Side-chain swaps in a nanobody against a DUF4440 domain-containing protein

The target was a DUF4440 domain-containing protein: MTTPQDAIAARRKLTNKLIAAKDAARLRPFFDPRITLIAGDGSLLLGAEDVLAAFAGQFADKGFVAYVRTTEDITLDAEGARAAERGRWVGTWKDAAEQSGTYLATWKKVTGQWVIENELFVTLA

The starting binder was a 124-residue nanobody (VHH): QVQLVESGGGLVQPGGSLRLSCAASGFDFSVFTMNWVRQPPGKGLEWVSAIKVDGIKTYYADSVEGRFTIIRDNDKKMVYLQMTSLKTEDTAVYYCARVPVFGFRFFGEDEEPEGQGTQVTVSS

Backbone model:
Amino acid sequence: MTTPQDAIAARRKLTNKLIAAKDAARLRPFFDPRITLIAGDGSLLLGAEDVLAAFAGQFADKGFVAYVRTTEDITLDAEGARAAERGRWVGTWKDAAEQSGTYLATWKKVTGQWVIENELFVTLA
Amino acid sequence: QVQLVESGGGLVQPGGSLRLSCAASGFDFSVFTMNWVRQPPGKGLEWVSAIKVDGIKTYYADSVEGRFTIIRDNDKKMVYLQMTSLKTEDTAVYYCARVPVFGFRFFGEDEEPEGQGTQVTVSS
């Protein structure tokens, strides 16, 4: 039996794989249509279309290699309908220094599947 | 298809002013950091300025700080560079360029601009 925490962590790992493959279209099922995302520099993105466009733009950068997000903790609400995730992220480019930081995310379960509702990234290095 | 169309260049005397415009189309303008870069005669690209998606966070090369102002209009998909106190050293072809909102970087001087650029000549 897969716990909700395991299911969410597995979906986070799948997003890392899709980012490494530079496949923005296949990221869509992981995002709530009205996702709110705050990028590591404080920039606000509203909605899945803008978030996907931002990933697609990033993937067009020839030097970009990957973002890897590593889950450190997942806590469910009392009803098991929403979850809080925190973790760390690393971004890599071929000929540039890594960037890294922390993130927070909220997930919700929609028709049996966990999707990202909100993400907050902070660049620390 | 992505298009960035620069305009507003010209011949101006030292101490003069110009306003450059950049019209963007074919991509989601709202999720890109926008940059101005320039290529002086016989030299490589120089980064000039950047403006983040919110239109508030702005950055300038030391050589233009206090003289140039970058502005964006997300509704009209336009970027502007207001130039004042122009010097002969500002003579260049000016390009606007886009960088994805994720990560913290500006347009690289080893990259190739997507537009045709607009010529600014500062001469007596």
């Amino acid at each position: 039996m897969t716990t909700p925490q395991d299911a969410i962590a597995a979906r986070r790992k799948l997003t890392n794989k899709l980012i490494a493959a530079k496949d923005a279209a296949r990221l869509r099922p992981f995002f709530d249509p009205r996702i709110t995302l705050i990028a590591g520099d404080g920039s606000l993105l509203l909605g899945a279309e803008d978030v996907l466009a931002a990933f697609a733009g990033q993937f067009a950068d020839k030097g970009f290699v990957a973002y890897v997000r590593t889950t450190e903790d997942i806590t469910l609400d009392a009803e098991g309908a929403r979850a809080a995730e925190r973790g760390r992220w690393v971004g890599t480019w071929k000929d540039a220094a890594e960037q890294s930081g922390t993130y927070l995310a909220t997930w919700k379960k929609v028709t049996g599947q966990w999707v990202i509702e909100n993400e907050l990234f902070v660049t620390l290095a | 298809q992505v298009q960035l169309v620069e305009s507003g260049g010209g011949l101006v005397q030292p101490g003069g002013s110009l306003r450059l415009s950049c019209a963007a189309s074919g991509f989601d303008f709202s999720v890109f950091t926008m940059n101005w870069v320039r290529q002086p005669p016989g030299k490589g690209l120089e980064w000039v300025s950047a403006i983040k998606v919110d239109g508030i966070k702005t950055y300038y090369a030391d050589s233009v700080e206090g003289r140039f102002t970058i502005i964006r209009d997300n509704d009209k998909k336009m970027v502007y560079l207001q130039m004042t106190s122009l010097k002969t050293e500002d003579t260049a072809v000016y390009y606007c360029a886009r960088v994805p909102v994720f990560g913290f970087r500006f347009f690289g001087e080893d990259e190739e601009p997507e537009g045709q650029g607009t010529q600014v000549t500062v001469s007596s």

The site on the target combined a helical face (D50, V51, A53, A54, F55, G57 and Q58) with strand residues (L37, A39, S43, L44, L45, Y67, W93, Q99 and T123). Much of this surface was nonpolar, with negative charge supplied by D50 and the loop residues D41 and D61. Residues are numbered sequentially along each chain, without an antibody numbering scheme.

All structures and outcomes described here were predicted by computer, and none was tested experimentally. Each trial altered the current lead, initially the starting nanobody, and was compared with it.

Trial 1. The swaps K52R and R105Y changed two binder residues that formed salt bridges with target D41 and D61, respectively. Together they were expected to reduce affinity sharply, and were set aside. No reliable binding geometry emerged. Tyrosine lacks a positive charge and arginine presents one differently from lysine, so either swap could have disturbed the pairing.

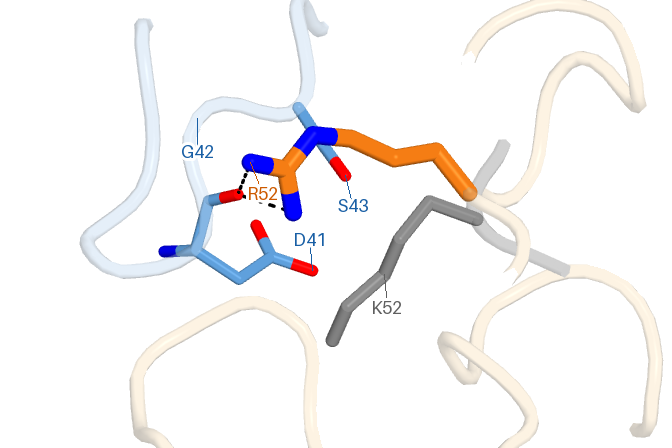
Binder swap K52R is shown near target D41, G42 and S43, with the old side chain gray, the new one orange and the target residues blue. The close-ups each come from a single predicted structure, whose polar contacts are dashed; the description keeps to bonds found in a majority of the models.

Trial 2. In the binder, F32L replaced a ring resting on target G57, and F102K replaced one nestled among target L37, A39, L45, A54, F55 and Y67. A large loss of affinity was expected, and the current lead stayed. The variant's contacts were uncertain. Burying a charge among nonpolar groups was a plausible cost, though it could not be separated from the effect of F32L.

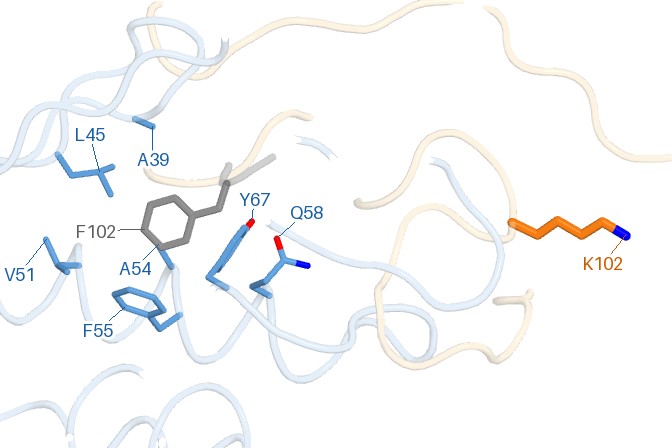
F102K is overlaid on the current lead's pose, among target A39, L45, A54, F55 and Y67.

Trial 3. F102Y added a hydroxyl to the same binder ring, while G103I enlarged a neighbor that grazed target Q58, Y67, W93 and Q99. The pair was expected to reduce affinity greatly and was dropped. With no dependable placement of the nanobody, a buried hydroxyl and crowding by isoleucine both remained possible explanations.

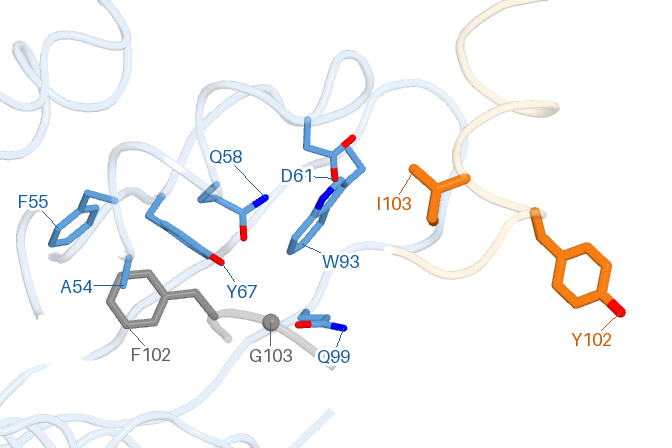
F102Y and G103I are superimposed on the current lead's pose, near target F55, Q58, Y67, W93 and Q99.

Trial 4. F32L was combined with P100I, changing binder residues that both lay against target G57, with the proline also touching Q58. Expected affinity fell steeply, so neither swap was kept. The new interface was unresolved. Glycine leaves a flat patch on a helix, which may have suited the original rings better than branched side chains.

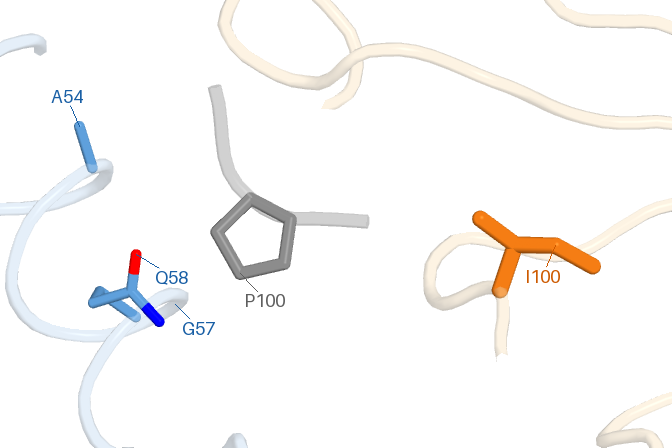
P100I is placed in the current lead's pose beside target A54, G57 and Q58.

Trial 5. Binder swaps F32T and K52M removed the ring over target G57 and the charge paired with target D41. This variant was expected to reduce affinity markedly and went no further. Its position on the target was uncertain, and lost packing, lost charge attraction or both could have been responsible.

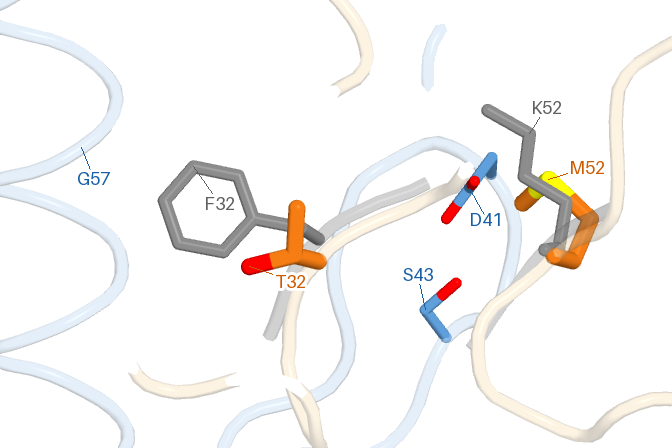
K52M and F32T are overlaid on the current lead's pose with target D41, S43 and G57.

Trial 6. The single swap V31Y enlarged a binder residue seated against target L45, D50, A53 and A54. It was expected to reduce affinity severely, and valine stayed. Although no trustworthy complex was obtained, the result suggested that this junction of strand and helix had too little room for tyrosine.

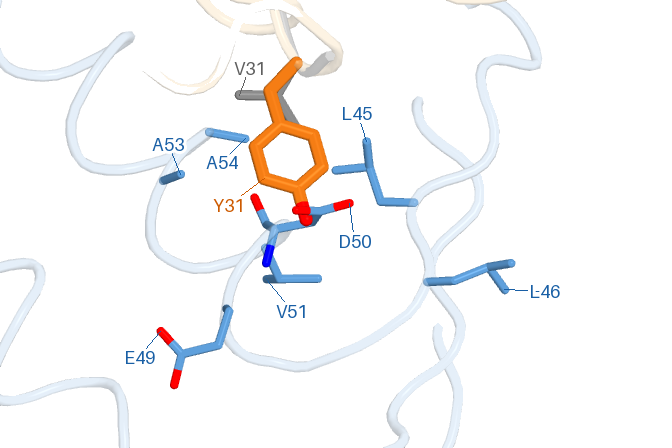
V31Y is set into the current lead's pose near target L45, D50, A53 and A54.

Trial 7. P100T put a small polar side chain in place of the binder proline touching target G57 and Q58. The expected reduction in affinity was large, leaving the current lead unchanged. New contacts could not be assigned. Proline restricts the backbone, and it may have helped hold the loop that carried binder F102.

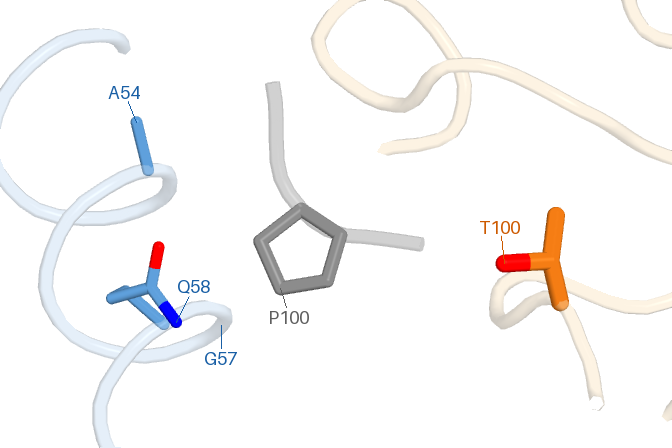
P100T is superimposed on the current lead's pose next to target A54, G57 and Q58.

Trial 8. F32S shrank the binder side chain covering target G57, and R105K altered the partner of target D61. Together the swaps were expected to reduce affinity substantially, and both were discarded. No clear binding arrangement was found. Lysine preserved the charge, which made the missing ring a natural suspect, but its shorter reach could also have mattered.

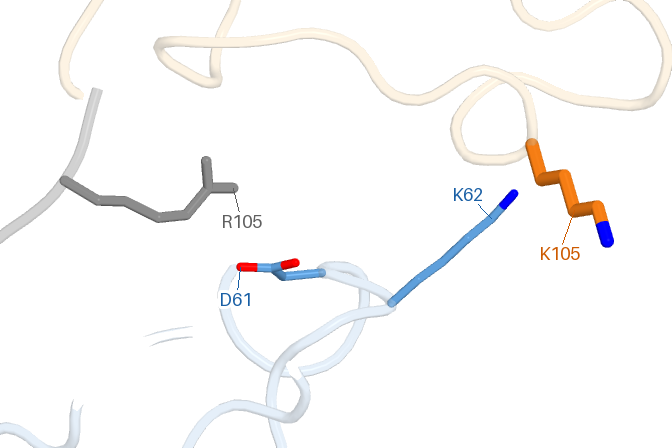
R105K is laid onto the current lead's pose beside target D61 and K62.

Trial 9. F102H changed only the binder ring lodged in the pocket of target L37, A39, L45, A54, F55 and Y67. Affinity was expected to drop sharply, so phenylalanine was retained. The variant could not be placed reliably. Histidine is aromatic but smaller and more polar, suggesting that the pocket needed a large hydrophobic surface.

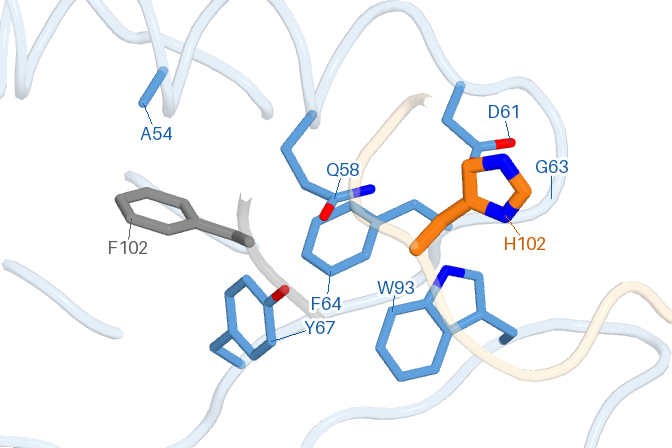
F102H is overlaid on the current lead's pose, with target A54, Q58, F64, Y67 and W93.

Trial 10. With P100V, the binder proline against target G57 and Q58 became a nonpolar residue of similar size. The swap was expected to reduce affinity greatly and was not adopted. Its contacts remained unknown. Since valine and threonine both fared poorly, proline's ring shape or backbone restraint probably mattered more than hydrophobicity alone.

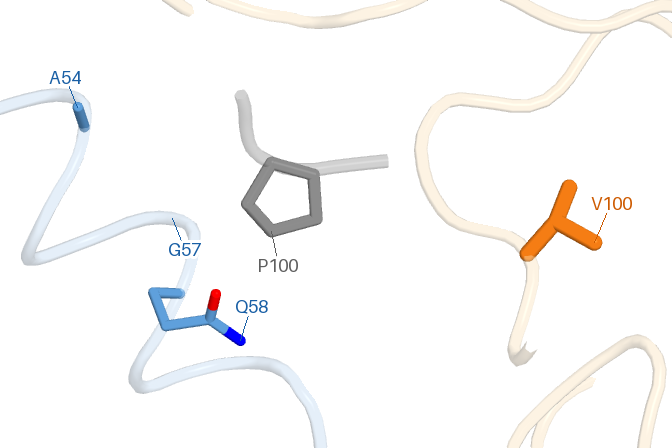
P100V is placed in the current lead's pose against target A54, G57 and Q58.

Trial 11. V31Y, at the binder position touching target L45, D50, A53 and A54, was paired with K57V, which removed a lysine in glancing contact with target D41. Much lower affinity was expected, and the current lead stood. The geometry was unreliable, but the outcome fitted the crowding inferred in trial 6, with no sign of rescue by K57V.

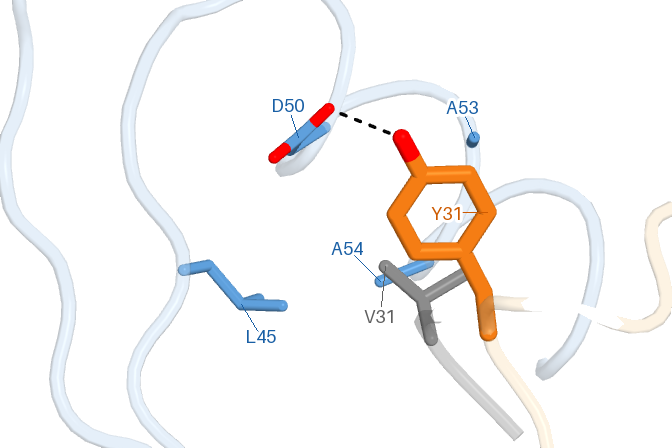
V31Y is shown with target L45, D50, A53 and A54.

Trial 12. V31S made that same binder valine smaller and polar, while K52D reversed the charge facing target D41. The combination was expected to reduce affinity heavily and was abandoned. No convincing complex formed in the prediction. Repulsion between aspartates and poorer packing near target L45 and A54 were both reasonable explanations.

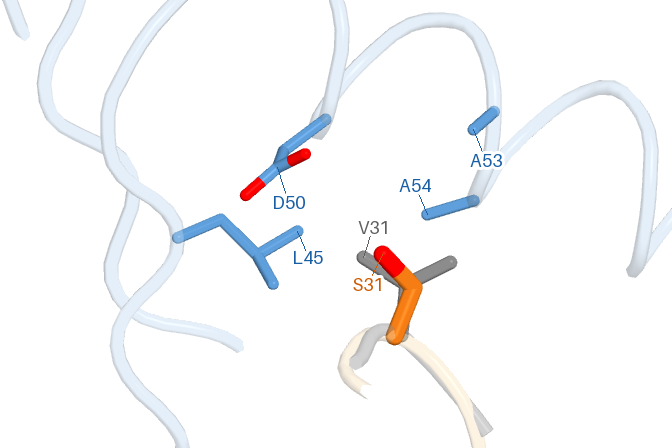
V31S is superimposed on the current lead's pose among target L45, D50, A53 and A54.

Trial 13. F104N replaced a binder phenylalanine whose contact with target Q99 was a backbone hydrogen bond. The swap was expected to enhance affinity, and the variant became the current lead. N104 lay against target T123 and hydrogen-bonded to it, while binder G103 now made a backbone hydrogen bond to Q99. A compact amide probably suited this polar part of the site better than a ring unable to form such a bond.

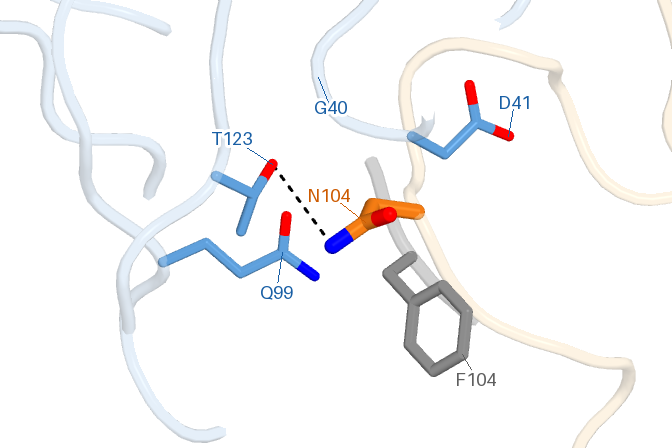
F104N is shown beside target G40, D41, Q99 and T123.

Trial 14. K52I removed the binder lysine that touched target D41 and formed a salt bridge with it. G103A added a methyl group where the binder made backbone hydrogen bonds to target Q58 and Q99. Enhanced affinity was expected, and both swaps were carried forward. A103 kept those bonds, whereas I52 only brushed target D41 and S43. Binder N104 gained a hydrogen bond to the D41 backbone, and binder R105 lost its salt bridge to target D61. These mixed changes did not readily explain the gain, though alanine may have steadied the loop.

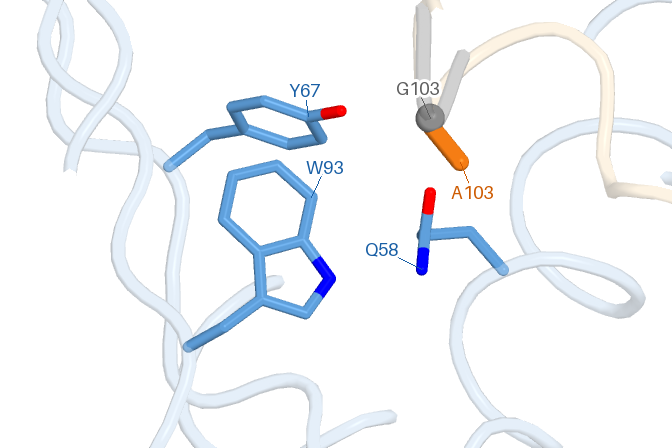
G103A is shown near target Q58, Y67 and W93.

Trial 15. S30R and I52K placed positive charges at binder positions that had only skimmed the target, the first at D50 and the second at D41 and S43. The pair was expected to enhance affinity and entered the current lead. R30 lay along D50 and formed a salt bridge with it. The restored K52 regained its packing and salt bridge with D41 and hydrogen-bonded to that residue's backbone. Matching the acidic groups probably helped, though neither swap was tested alone.

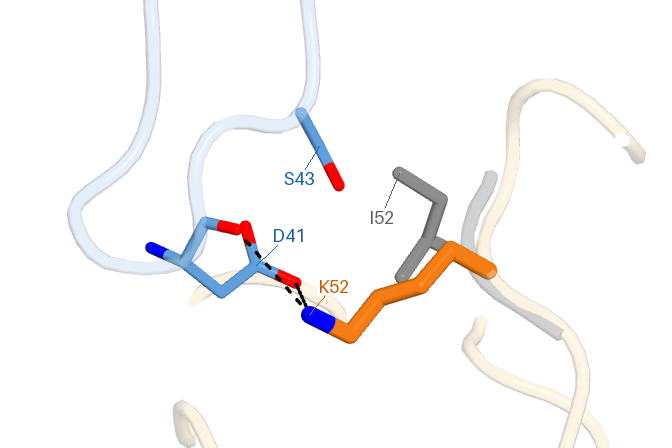
I52K is shown with target D41 and S43.

Trial 16. V31I lengthened the binder valine against target D50, A53 and A54. F102L replaced the ring in the nonpolar pocket, which by then also touched target Q58 and made a backbone hydrogen bond to Y67. These swaps were expected to reduce affinity and were not kept. I31 lost contact with D50, and L102 held the hydrogen bond but no longer reached target L37, A39 or L45. Binder D28 left target A53, while binder N104 traded its bond to T123 for bonds to target Q99 and the G40 backbone. An underfilled pocket was a likely contributor, although V31I may have shared the cost.

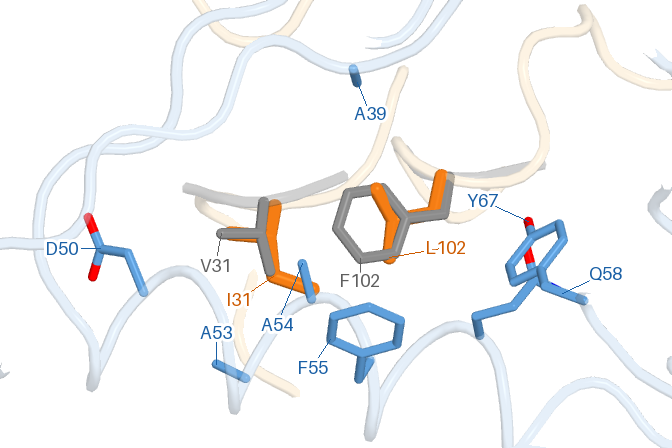
F102L and V31I are shown among target A39, D50, A53, A54, F55, Q58 and Y67.

Trial 17. V101W enlarged a binder residue lightly touching target A39, D41, S43, L45 and A54. N104Q extended the amide that rested on target D41 and T123 and bonded to the latter. A steep reduction in affinity was expected, so the current lead remained. The bound arrangement was uncertain. Tryptophan may have been too bulky, or glutamine too long to keep the hydrogen bond.

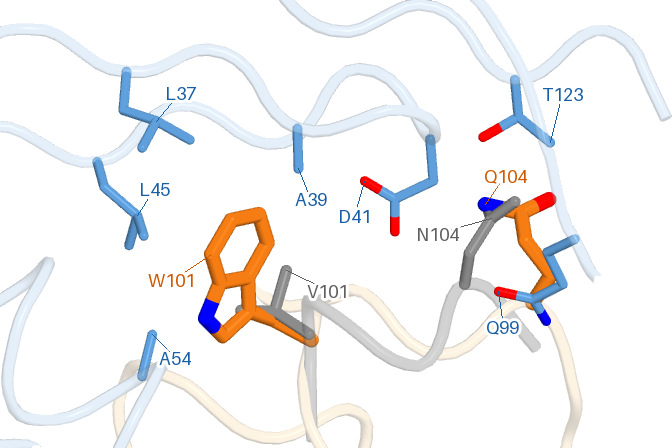
V101W and N104Q are shown with target L37, A39, D41, L45, A54, Q99 and T123.

Trial 18. D28T neutralized a binder residue resting on target A53, and V53I lengthened the binder valine touching target S43. The swaps were expected to enhance affinity, and both were retained. T28 still met A53, while I53 reached target L45 as well as S43. Binder P100 gained contact with target D61, and binder K52 lost its packing on D41 but kept the salt bridge. Added nonpolar contact, less negative charge near target D50, or both may have helped.

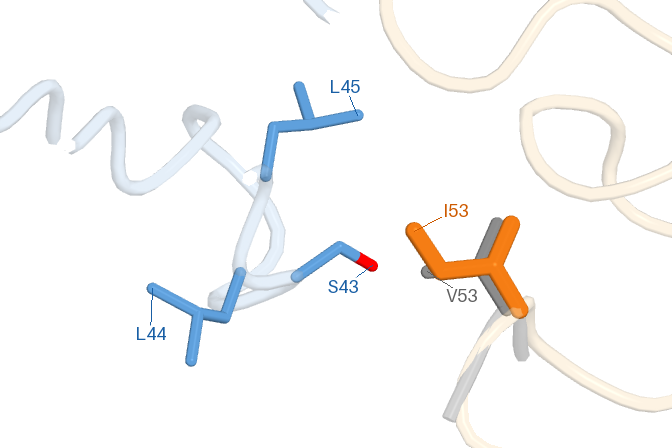
V53I is shown beside target S43, L44 and L45.

The best design overall came from trial 18: QVQLVESGGGLVQPGGSLRLSCAASGFTFRVFTMNWVRQPPGKGLEWVSAIKIDGIKTYYADSVEGRFTIIRDNDKKMVYLQMTSLKTEDTAVYYCARVPVFANRFFGEDEEPEGQGTQVTVSS

It differed from the start by D28T, S30R, V53I, G103A and F104N, which together were expected to enhance affinity greatly. Its interface was predicted with confidence, and binder R105 was again paired with target D61.

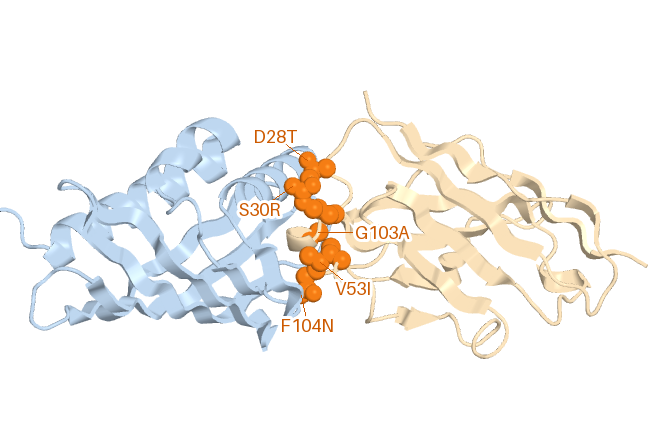
The whole final complex is shown with the target pale blue, the binder pale orange and the side chains that differ from the start as orange spheres.

For this target, the predictions favored a closely fitted nonpolar center. Binder F102 filled the pocket between the strands and the helical face, V31 fitted beside target L45 and A54, and P100 lay over target G57 and Q58. Every single swap at these positions sharply reduced expected affinity. Binder F32 and I53 extended the packing, although their contributions were never isolated.

Around that center, the favored binder had a small residue at 103, making backbone hydrogen bonds to target Q58 and Q99, and a short amide at 104 for target T123. Its positive R30, K52 and R105 faced target D50, D41 and D61, though trial 14 suggested that the latter two salt bridges were not indispensable. The predictions argued most clearly against a smaller, more polar residue at binder position 102, a bulky ring at 31 and loss of proline at 100. On the weaker evidence of paired swaps, they also discouraged removing the ring at 32 or adding much bulk at 101 or 103.